Tuning a nanobody against a DUF86 domain-containing protein

The surface this nanobody covers is formed mainly by two helical stretches and the loop between them, on a DUF86 domain-containing protein from Planctomycetota. The structures and outcomes are all computed, so even convincing effects on binding remain untested predictions.

Target sequence: MQPETRKFLYDVFQACEGLLEFTEGKNLADYKAELLLRSGVERQLMIIGEALSQAEKIDSNISNTISNIRQIVNLRNVIVHGYSTIENETIWGILQEHVPKLHEQVKILLGK

Starting nanobody: EVQLVESGGGLVQAGGSLRLSCVASGITIDDSFLAWYRQPPGNERDWVATILGDLTNAADSVKGRFTVSRDNAKNTLYLQMNSLEPEDTATYYCWDHMNKIWGQGTLVTVSS

Here is the predicted structure of the unmutated complex.
């Protein structure tokens, strides 16, 4: 794995850990009510999508381990054009189902 | 140019089923970030269900009754609606989050 690819994957890993921490003990109602939580989630999802896009450009083989890369990058592009236009339920579903999976997949690639 | 065309609406009795279709052109369904919305008579558009990669999610009011899916060969998004209730009466729309395009809509009327 190239050093630059590893750096981007580490950025993804750290952002996933941040999201897991931010959502600890929270539910969808908390997410809907808490502007600070939504803002922090938005930022971390943008970081993830950009870092995955850059890592894939350098080493397309990461898609053999990381599922849904294109969908995660597409999410980042939509966020840039208006986070508030995405249903809170959709973001919450991503946080509950995609983020833990991505966290484990990136952990494998990093040899952690 | 992106176009979304919904079909499959009609009149159905309560407890019945319908499958709606959204045929896309100008995009590839598999790479898209799509949702179903509905507009009950005299009301605002409400979110129904979303598909993003492996993630599917639906509003609480339709969860367990409606299922979103896609057919990449036909470039078509589906909404399978089961156990229909009169409250499900609405014009149903396909929405593309990435291109910010609505379809024309298809009317579903559920009679008691």
């Amino acid at each position: 794995m190239q050093p630059e690819t590893r750096k981007f994957l580490y950025d993804v890993f750290q952002a996933c850990e941040g999201l897991l921490e931010f959502t600890e003990g929270k539910n969808l109602a908390d997410y809907k009510a808490e502007l600070l939580l939504r803002s922090g989630v938005e930022r971390q999802l943008m970081i993830i999508g950009e870092a995955l896009s850059q890592a894939e450009k350098i080493d397309s083989n990461i898609s053999n381990t990381i599922s849904n890369i294109r969908q995660i990058v597409n999410l980042r592009n939509v966020i840039v054009h208006g986070y508030s236009t995405i249903e809170n339920e959709t973001i919450w579903g991503i946080l509950q189902e995609h983020v833990p999976k991505l966290h484990e997949q990136v952990k494998i690639l990093l040899g952690k | 140019e992106v176009q979304l065309v919904e079909s499959g609406g009609g009149l159905v009795q309560a407890g019945g089923s319908l499958r709606l279709s959204c045929v896309a052109s100008g995009i590839t369904i598999d790479d898209s970030f799509l949702a179903w919305y509905r507009q009950p008579p005299g009301n605002e558009r409400d979110w129904v269900a979303t598909i993003l990669g492996d993630l599917t999610n639906a509003a609480d009011s339709v969860k367990g009754r409606f299922t979103v899916s896609r057919d990449n060969a036909k470039n078509t998004l589906y909404l399978q609606m089961n156990s229909l209730e009169p409250e499900d009466t609405a014009t149903y729309y396909c929405w593309d989050h990435m291109n910010k395009i609505w379809g024309q809509g298809t009317l579903v009327t559920v009679s008691s």

Numbering runs sequentially along each chain rather than following an antibody scheme. The target's Gln71, Asn74, Leu75 and Val78 lie on one helix, Ile86 and Glu87 in the loop, and Thr90, Ile94 and His98 on the next helix. The nanobody meets them with its three binding loops, CDR1 to CDR3, and with framework residues Tyr37 and Trp47.

Each round mutates the template, meaning the best design so far, and is compared with it. Mutated residues always belong to the binder, and the partners they touch belong to the target.

Round 1. T50S and L52N alter CDR2, where Thr50 hydrogen-bonds to the target's Glu87 and Thr90, and Leu52 rests against Gln71 and Ile94. The calculation strongly disfavors the pair. Ser50 keeps both bonds but no longer packs against Thr90, while Asn52 bonds to Asn74 and the Gln71 backbone but leaves Ile94. The added polar contacts apparently cannot replace the nonpolar ones.

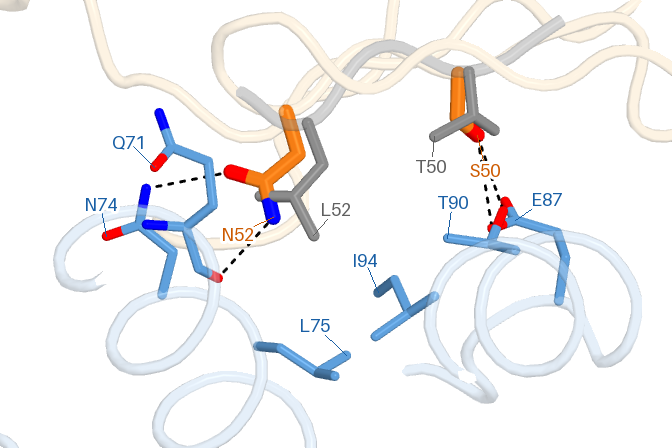
L52N and T50S near the target's Gln71, Thr90 and Ile94, with old side chains gray, new ones orange and target residues blue. Here and below, any dashes link polar atoms that lie close in one sampled model; the text counts only contacts that most of the models share.

Round 2. N57T replaces a CDR2 asparagine bonded to the Glu89 backbone, and H97Y a CDR3 histidine touching Val78 and bonded to Glu87. Together they are expected to enhance affinity, and both enter the template. Thr57 lies against Glu89 and Thr90, bonding to the latter. Tyr97 keeps the histidine's partners and adds Ile86, although the binder's Thr50 loses its hydrogen bonds. Broader packing may explain the gain, with either mutation contributing.

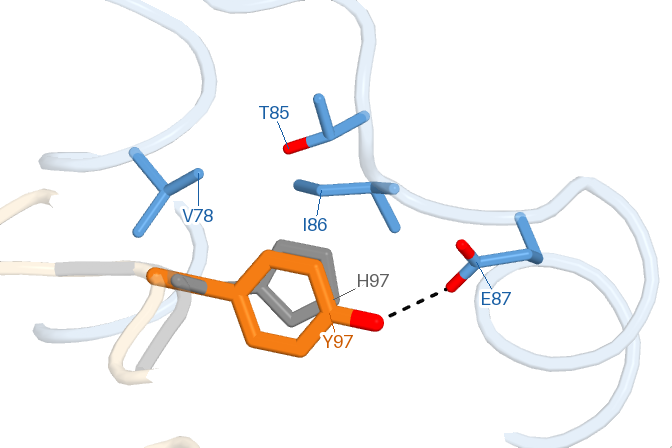
H97Y beside the target's Val78, Ile86 and Glu87.

Round 3. F33N, T50A, L55H and M98I span all three loops. Phe33 covers Leu75, Val78, Ile86 and Thr90; Thr50 grazes Glu87 and Thr90; Leu55 contacts Gly93, Ile94 and Glu97; Met98 meets Asn74. By the model, this variant is far less likely to bind. Asn33 bonds to Asn74 but retains only Val78 of the ring's partners. Uncovering that largely hydrophobic patch plausibly outweighs His55's bond to Glu97 and Ile98's wider reach.

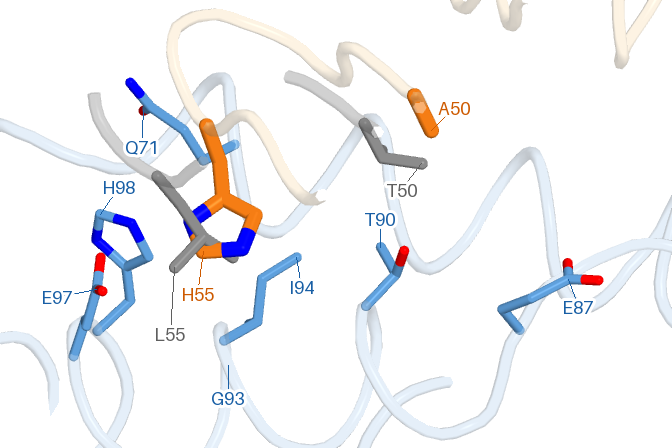
L55H and T50A with the target's Thr90, Ile94 and Glu97.

Round 4. G53A adds a methyl group to a CDR2 glycine that brushes Gln71, and M98L replaces the methionine against Asn74. Predicted affinity is essentially unchanged, so the template stays. Ala53 reaches Asn68 and Gln71, while Leu98 shifts to Val78. These modest changes seem tolerated without adding much.

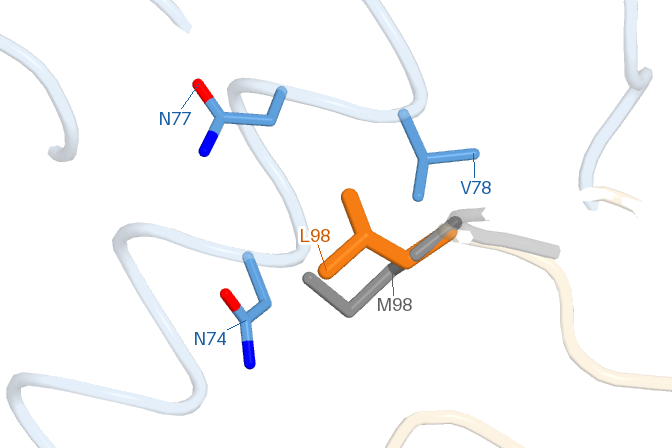
M98L near the target's Asn74 and Val78.

Round 5. D31G, L52I and G53E affect Asp31 in CDR1, whose backbone bonds to Asn74, along with Leu52 against Gln71 and Ile94, and Gly53 near Gln71. The combination is expected to hurt badly. Gly31 preserves the backbone bond and Glu53 bonds to Gln71, but Ile52 trades both partners for Thr90, and the binder's Phe33 loses Ile86 and Thr90. Isoleucine branches nearer the backbone than leucine, so shape may matter here alongside hydrophobicity.

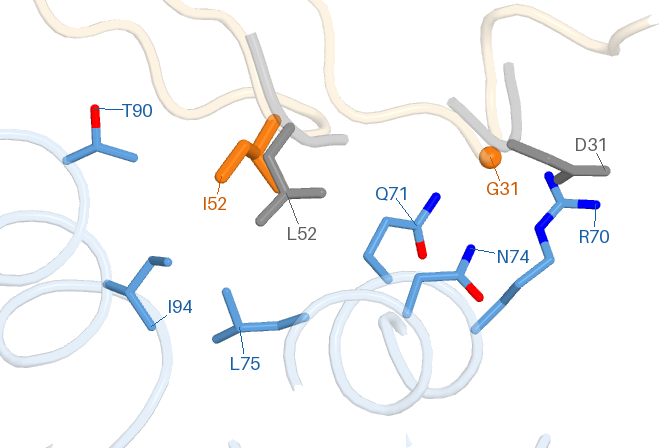
L52I and D31G with the target's Gln71, Asn74, Thr90 and Ile94.

Round 6. D30Y, S32K, D54H and Y97M come together. Asp30 skims Gln71, Ser32 has no lasting partner, Asp54 bonds to the target's His98, and Tyr97 engages Val78, Ile86 and Glu87. The variant is heavily disfavored by the calculation, which finds no reliable placement for it. Methionine cannot supply tyrosine's hydrogen bond to Glu87, but without trustworthy contacts the cause stays open.

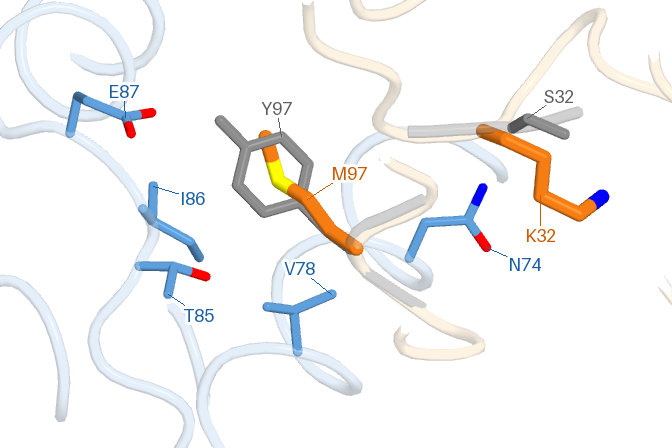
Y97M and S32K laid onto the earlier design's pose, near the target's Asn74, Val78 and Glu87.

Round 7. F33Y, L52D and T57S change the ring over Leu75, Val78, Ile86 and Thr90, the leucine against Gln71 and Ile94, and the threonine on Glu89 and Thr90. Binding becomes much less likely in the model. The docking is too uncertain to read contacts from, though a charged aspartate beside Ile94 could be costly, since burying it means stripping away water.

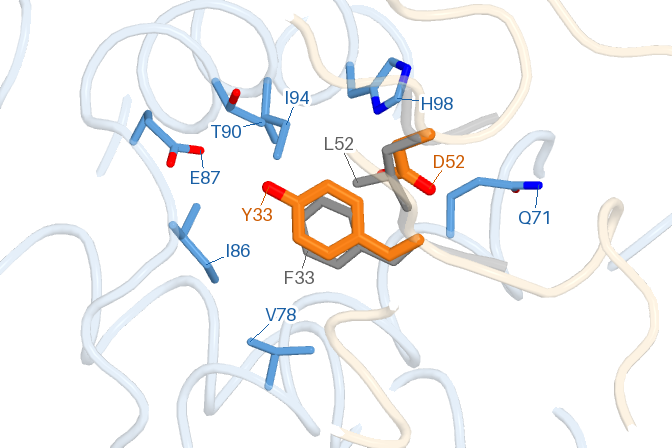
F33Y and L52D laid onto the earlier design's pose, with the target's Val78, Ile86 and Ile94.

Round 8. D30E lengthens the acid that skims Gln71, while L52N again replaces the leucine against Gln71 and Ile94. The pair is expected to reduce affinity. Glu30 remains marginal, and Asn52 bonds to the Gln71 backbone but abandons Ile94. As in round 1, that lost hydrophobic contact is a likely culprit.

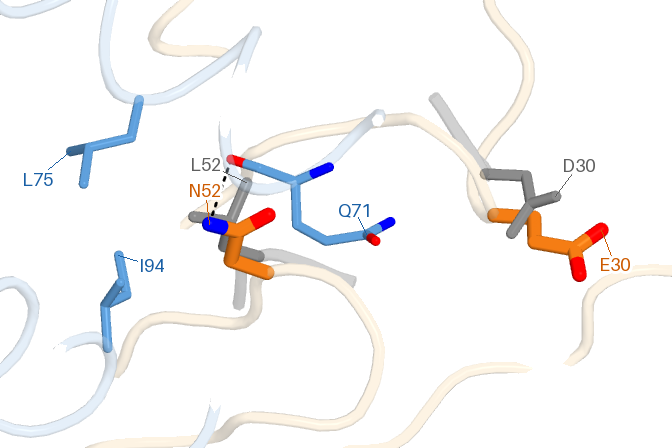
L52N and D30E near the target's Gln71 and Ile94.

Round 9. D31E extends the residue whose backbone bonds to Asn74, and L55A shortens the CDR2 leucine over Gly93, Ile94 and Glu97. The calculation disfavors the result. Glu31 adds contact with Arg70, while Ala55 exchanges Gly93 for His98, and the binder's Thr50 takes over Thr57's bond to Thr90. These mixed changes give no clear explanation, although alanine may cover the helix too thinly.

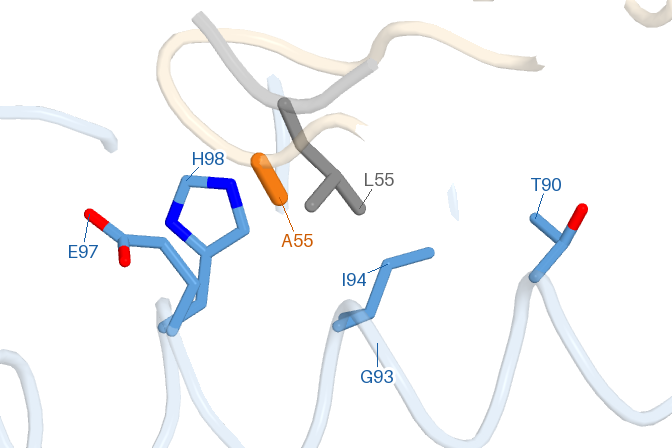
L55A with the target's Gly93, Ile94 and His98.

Round 10. D31E returns with L52W and K100G. Asp31 makes its backbone bond to Asn74, Leu52 touches Gln71 and Ile94, and Lys100 in CDR3 leans on Tyr83. The set is expected to help, and all three join the template. Trp52 spans both helices, contacting Gln71, Ile72, Leu75, Ile94 and His98, and bonds to the Gln71 backbone. Glu31 reaches Arg70, while Gly100 hardly meets Tyr83. Tryptophan's broad ring with its hydrogen-bond donor is the likeliest contributor, though it is not tested alone.

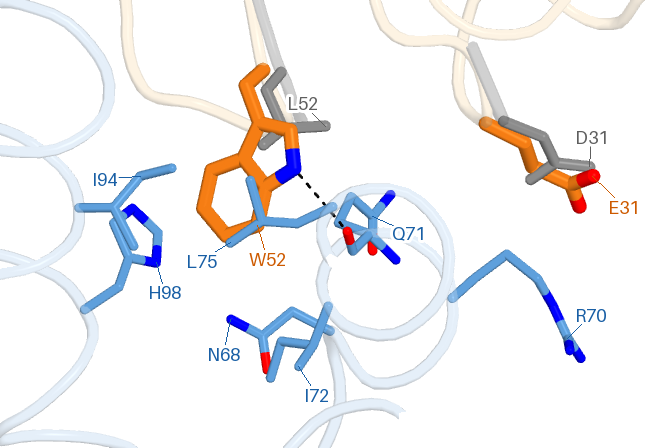
L52W and D31E with the target's Arg70, Gln71, Leu75, Ile94 and His98.

Round 11. F33M, G53A, M98L and N99K replace Phe33 on its hydrophobic patch, Gly53 near Gln71, Met98 now against Asn74 and Val78, and Asn99 at the edge of Tyr83. By the model, the variant is more likely to bind and becomes the template. Met33 touches just Ile86 and Thr90, Ala53 adds packing on Asn68 and Gln71, and Leu98 and Lys99 keep their predecessors' partners. The contacts do not settle why, especially as G53A and M98L were neutral in round 4. Perhaps flexible methionine fits better with Trp52 now covering Leu75.

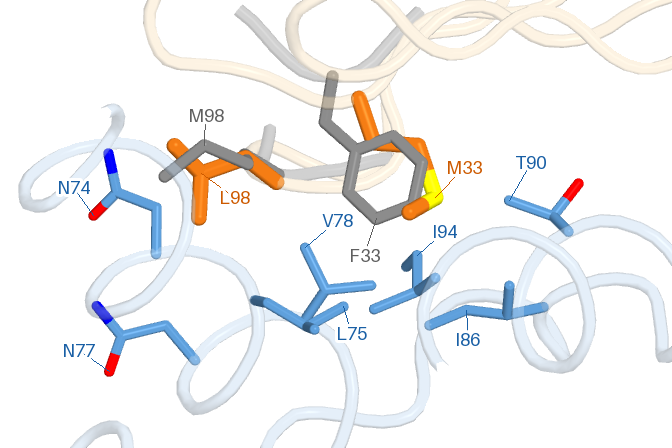
F33M and M98L near the target's Asn74, Val78, Ile86 and Thr90.

Round 12. L55V, Y97R and G100R alter Leu55 over Thr90, Gly93 and Ile94; Tyr97 against Val78, Ser84, Ile86 and Glu87; and Gly100 beside Tyr83. They are expected to make little difference and are not kept. Val55 still covers Gly93 and Ile94, Arg97 forms a salt bridge with Glu87, and Arg100 meets His81. The charge pairing may offset the packing lost at Ser84 and Ile86.

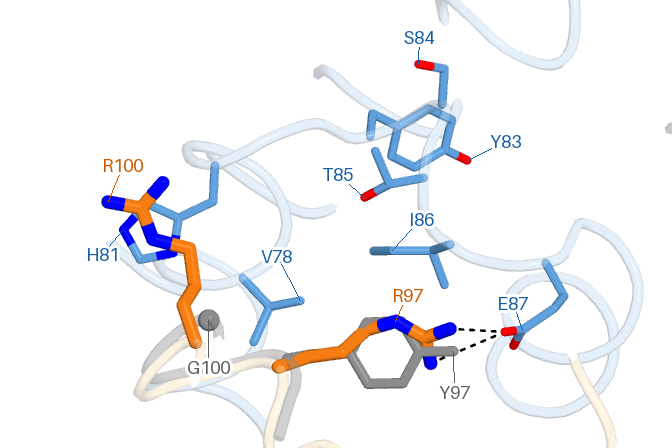
Y97R and G100R with the target's Val78, His81 and Glu87.

Round 13. W52Y, T57R, Y97F and L98F change the helix-spanning tryptophan, the threonine bonded to Thr90, the tyrosine bonded to Glu87 and the leucine on Asn74 and Val78. Affinity is expected to fall. Tyr52 loses Ile72 and Leu75, Arg57 leaves Thr90 to pair with the target's Glu97, and Phe97 lacks the hydroxyl that held Glu87. These losses probably exceed the value of the salt bridge and Phe98's new contact with Leu75.

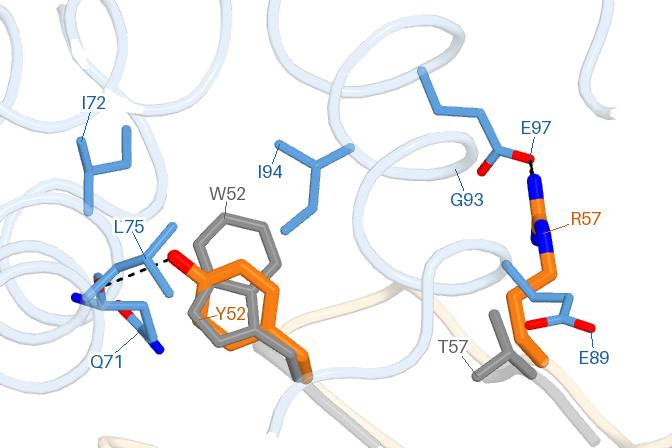
W52Y and T57R with the target's Ile72, Leu75 and Glu97.

Round 14. T50R, L55H, W95M and Y97N replace Thr50 and Tyr97, both bonded to Glu87, Leu55 over Thr90, Gly93 and Ile94, and Trp95 in CDR3 against Tyr83 and Ser84. This set is disfavored by the calculation. Arg50 pairs with Glu87, but Asn97 and the binder's Tyr37 bond to Ser84 instead. His55 bonds to Glu97 while leaving Ile94, and Met95 retains only Tyr83. Again, new polar links seem not to repay lost packing.

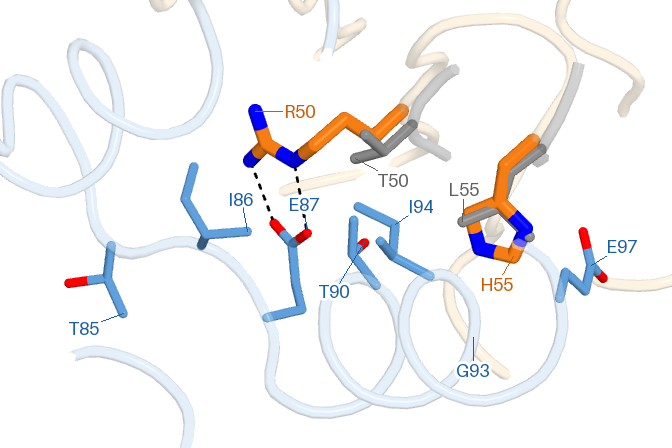
L55H and T50R with the target's Glu87, Ile94 and Glu97.

Round 15. D54G, T57F, Y97L and K99P remove side chains bonded to the target's His98, Thr90 and Glu87, respectively, and a lysine grazing Tyr83. The model finds binding less likely. Phe57 lies along Thr90, Gly93 and Ile94, Leu97 keeps Val78 and Ile86, and Gly54 and Pro99 have no stable partners. All three hydrogen bonds disappear, suggesting that nonpolar contact alone is not enough either.

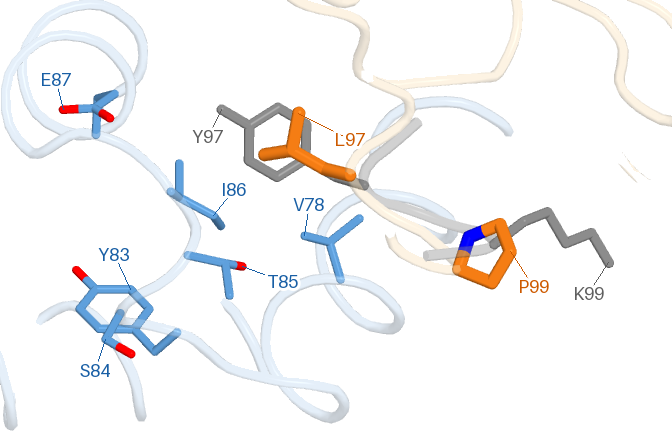
Y97L and K99P near the target's Val78, Tyr83 and Glu87.

Round 16. W52T and T57K replace the tryptophan bridging the helices and the threonine on Glu89 and Thr90. They are expected to reduce affinity sharply, and no dependable binding arrangement emerges. Threonine is probably too small to fill tryptophan's place, though the lysine may share the blame.

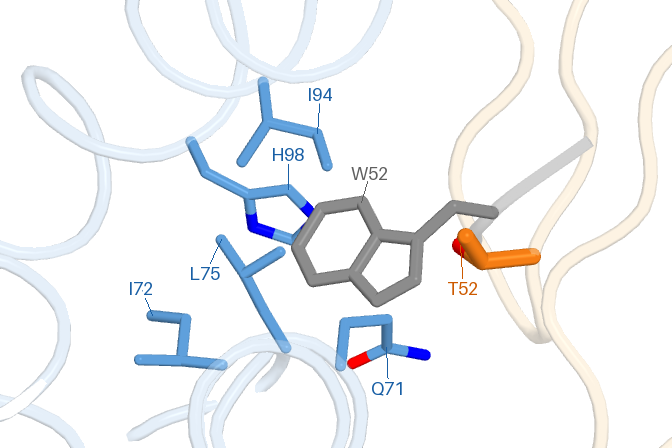
W52T with the target's Gln71, Ile72, Leu75, Ile94 and His98.

The best design overall comes from round 11 and carries D31E, F33M, L52W, G53A, N57T, H97Y, M98L, N99K and K100G. Its interface is modelled confidently, and it is predicted to be far more likely to bind than the starting nanobody.

Final nanobody: EVQLVESGGGLVQAGGSLRLSCVASGITIDESMLAWYRQPPGNERDWVATIWADLTTAADSVKGRFTVSRDNAKNTLYLQMNSLEPEDTATYYCWDYLKGIWGQGTLVTVSS

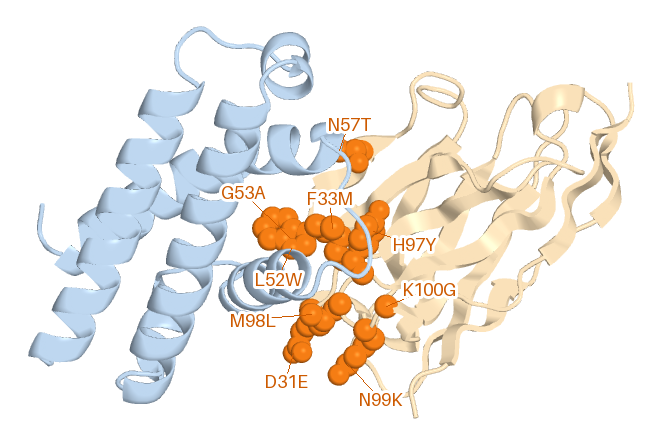
The final complex, with the target pale blue, the binder pale orange and side chains that differ from the start as orange spheres.

The predictions favor a binder that covers this target's hydrophobic patches while satisfying nearby polar groups. At binder position 52, they favor tryptophan, reaching the target's Ile72, Leu75 and Ile94 and bonding to the Gln71 backbone. Position 97 suits a side chain that both covers Val78 and engages Glu87: tyrosine, or possibly arginine. Glu87 also accepts hydrogen bonds from the binder's Tyr37, Trp47 and Thr50. Threonine at 57 suits Thr90, methionine or phenylalanine at 33 suits Ile86 and Thr90, and leucine or perhaps valine at 55 suits Gly93 and Ile94.

The calculations argue against small or charged residues at 52, polar ones at 33, histidine or alanine at 55, and giving up the bond from position 97 to Glu87. Because every round combines mutations, these preferences remain inferences from recurring patterns.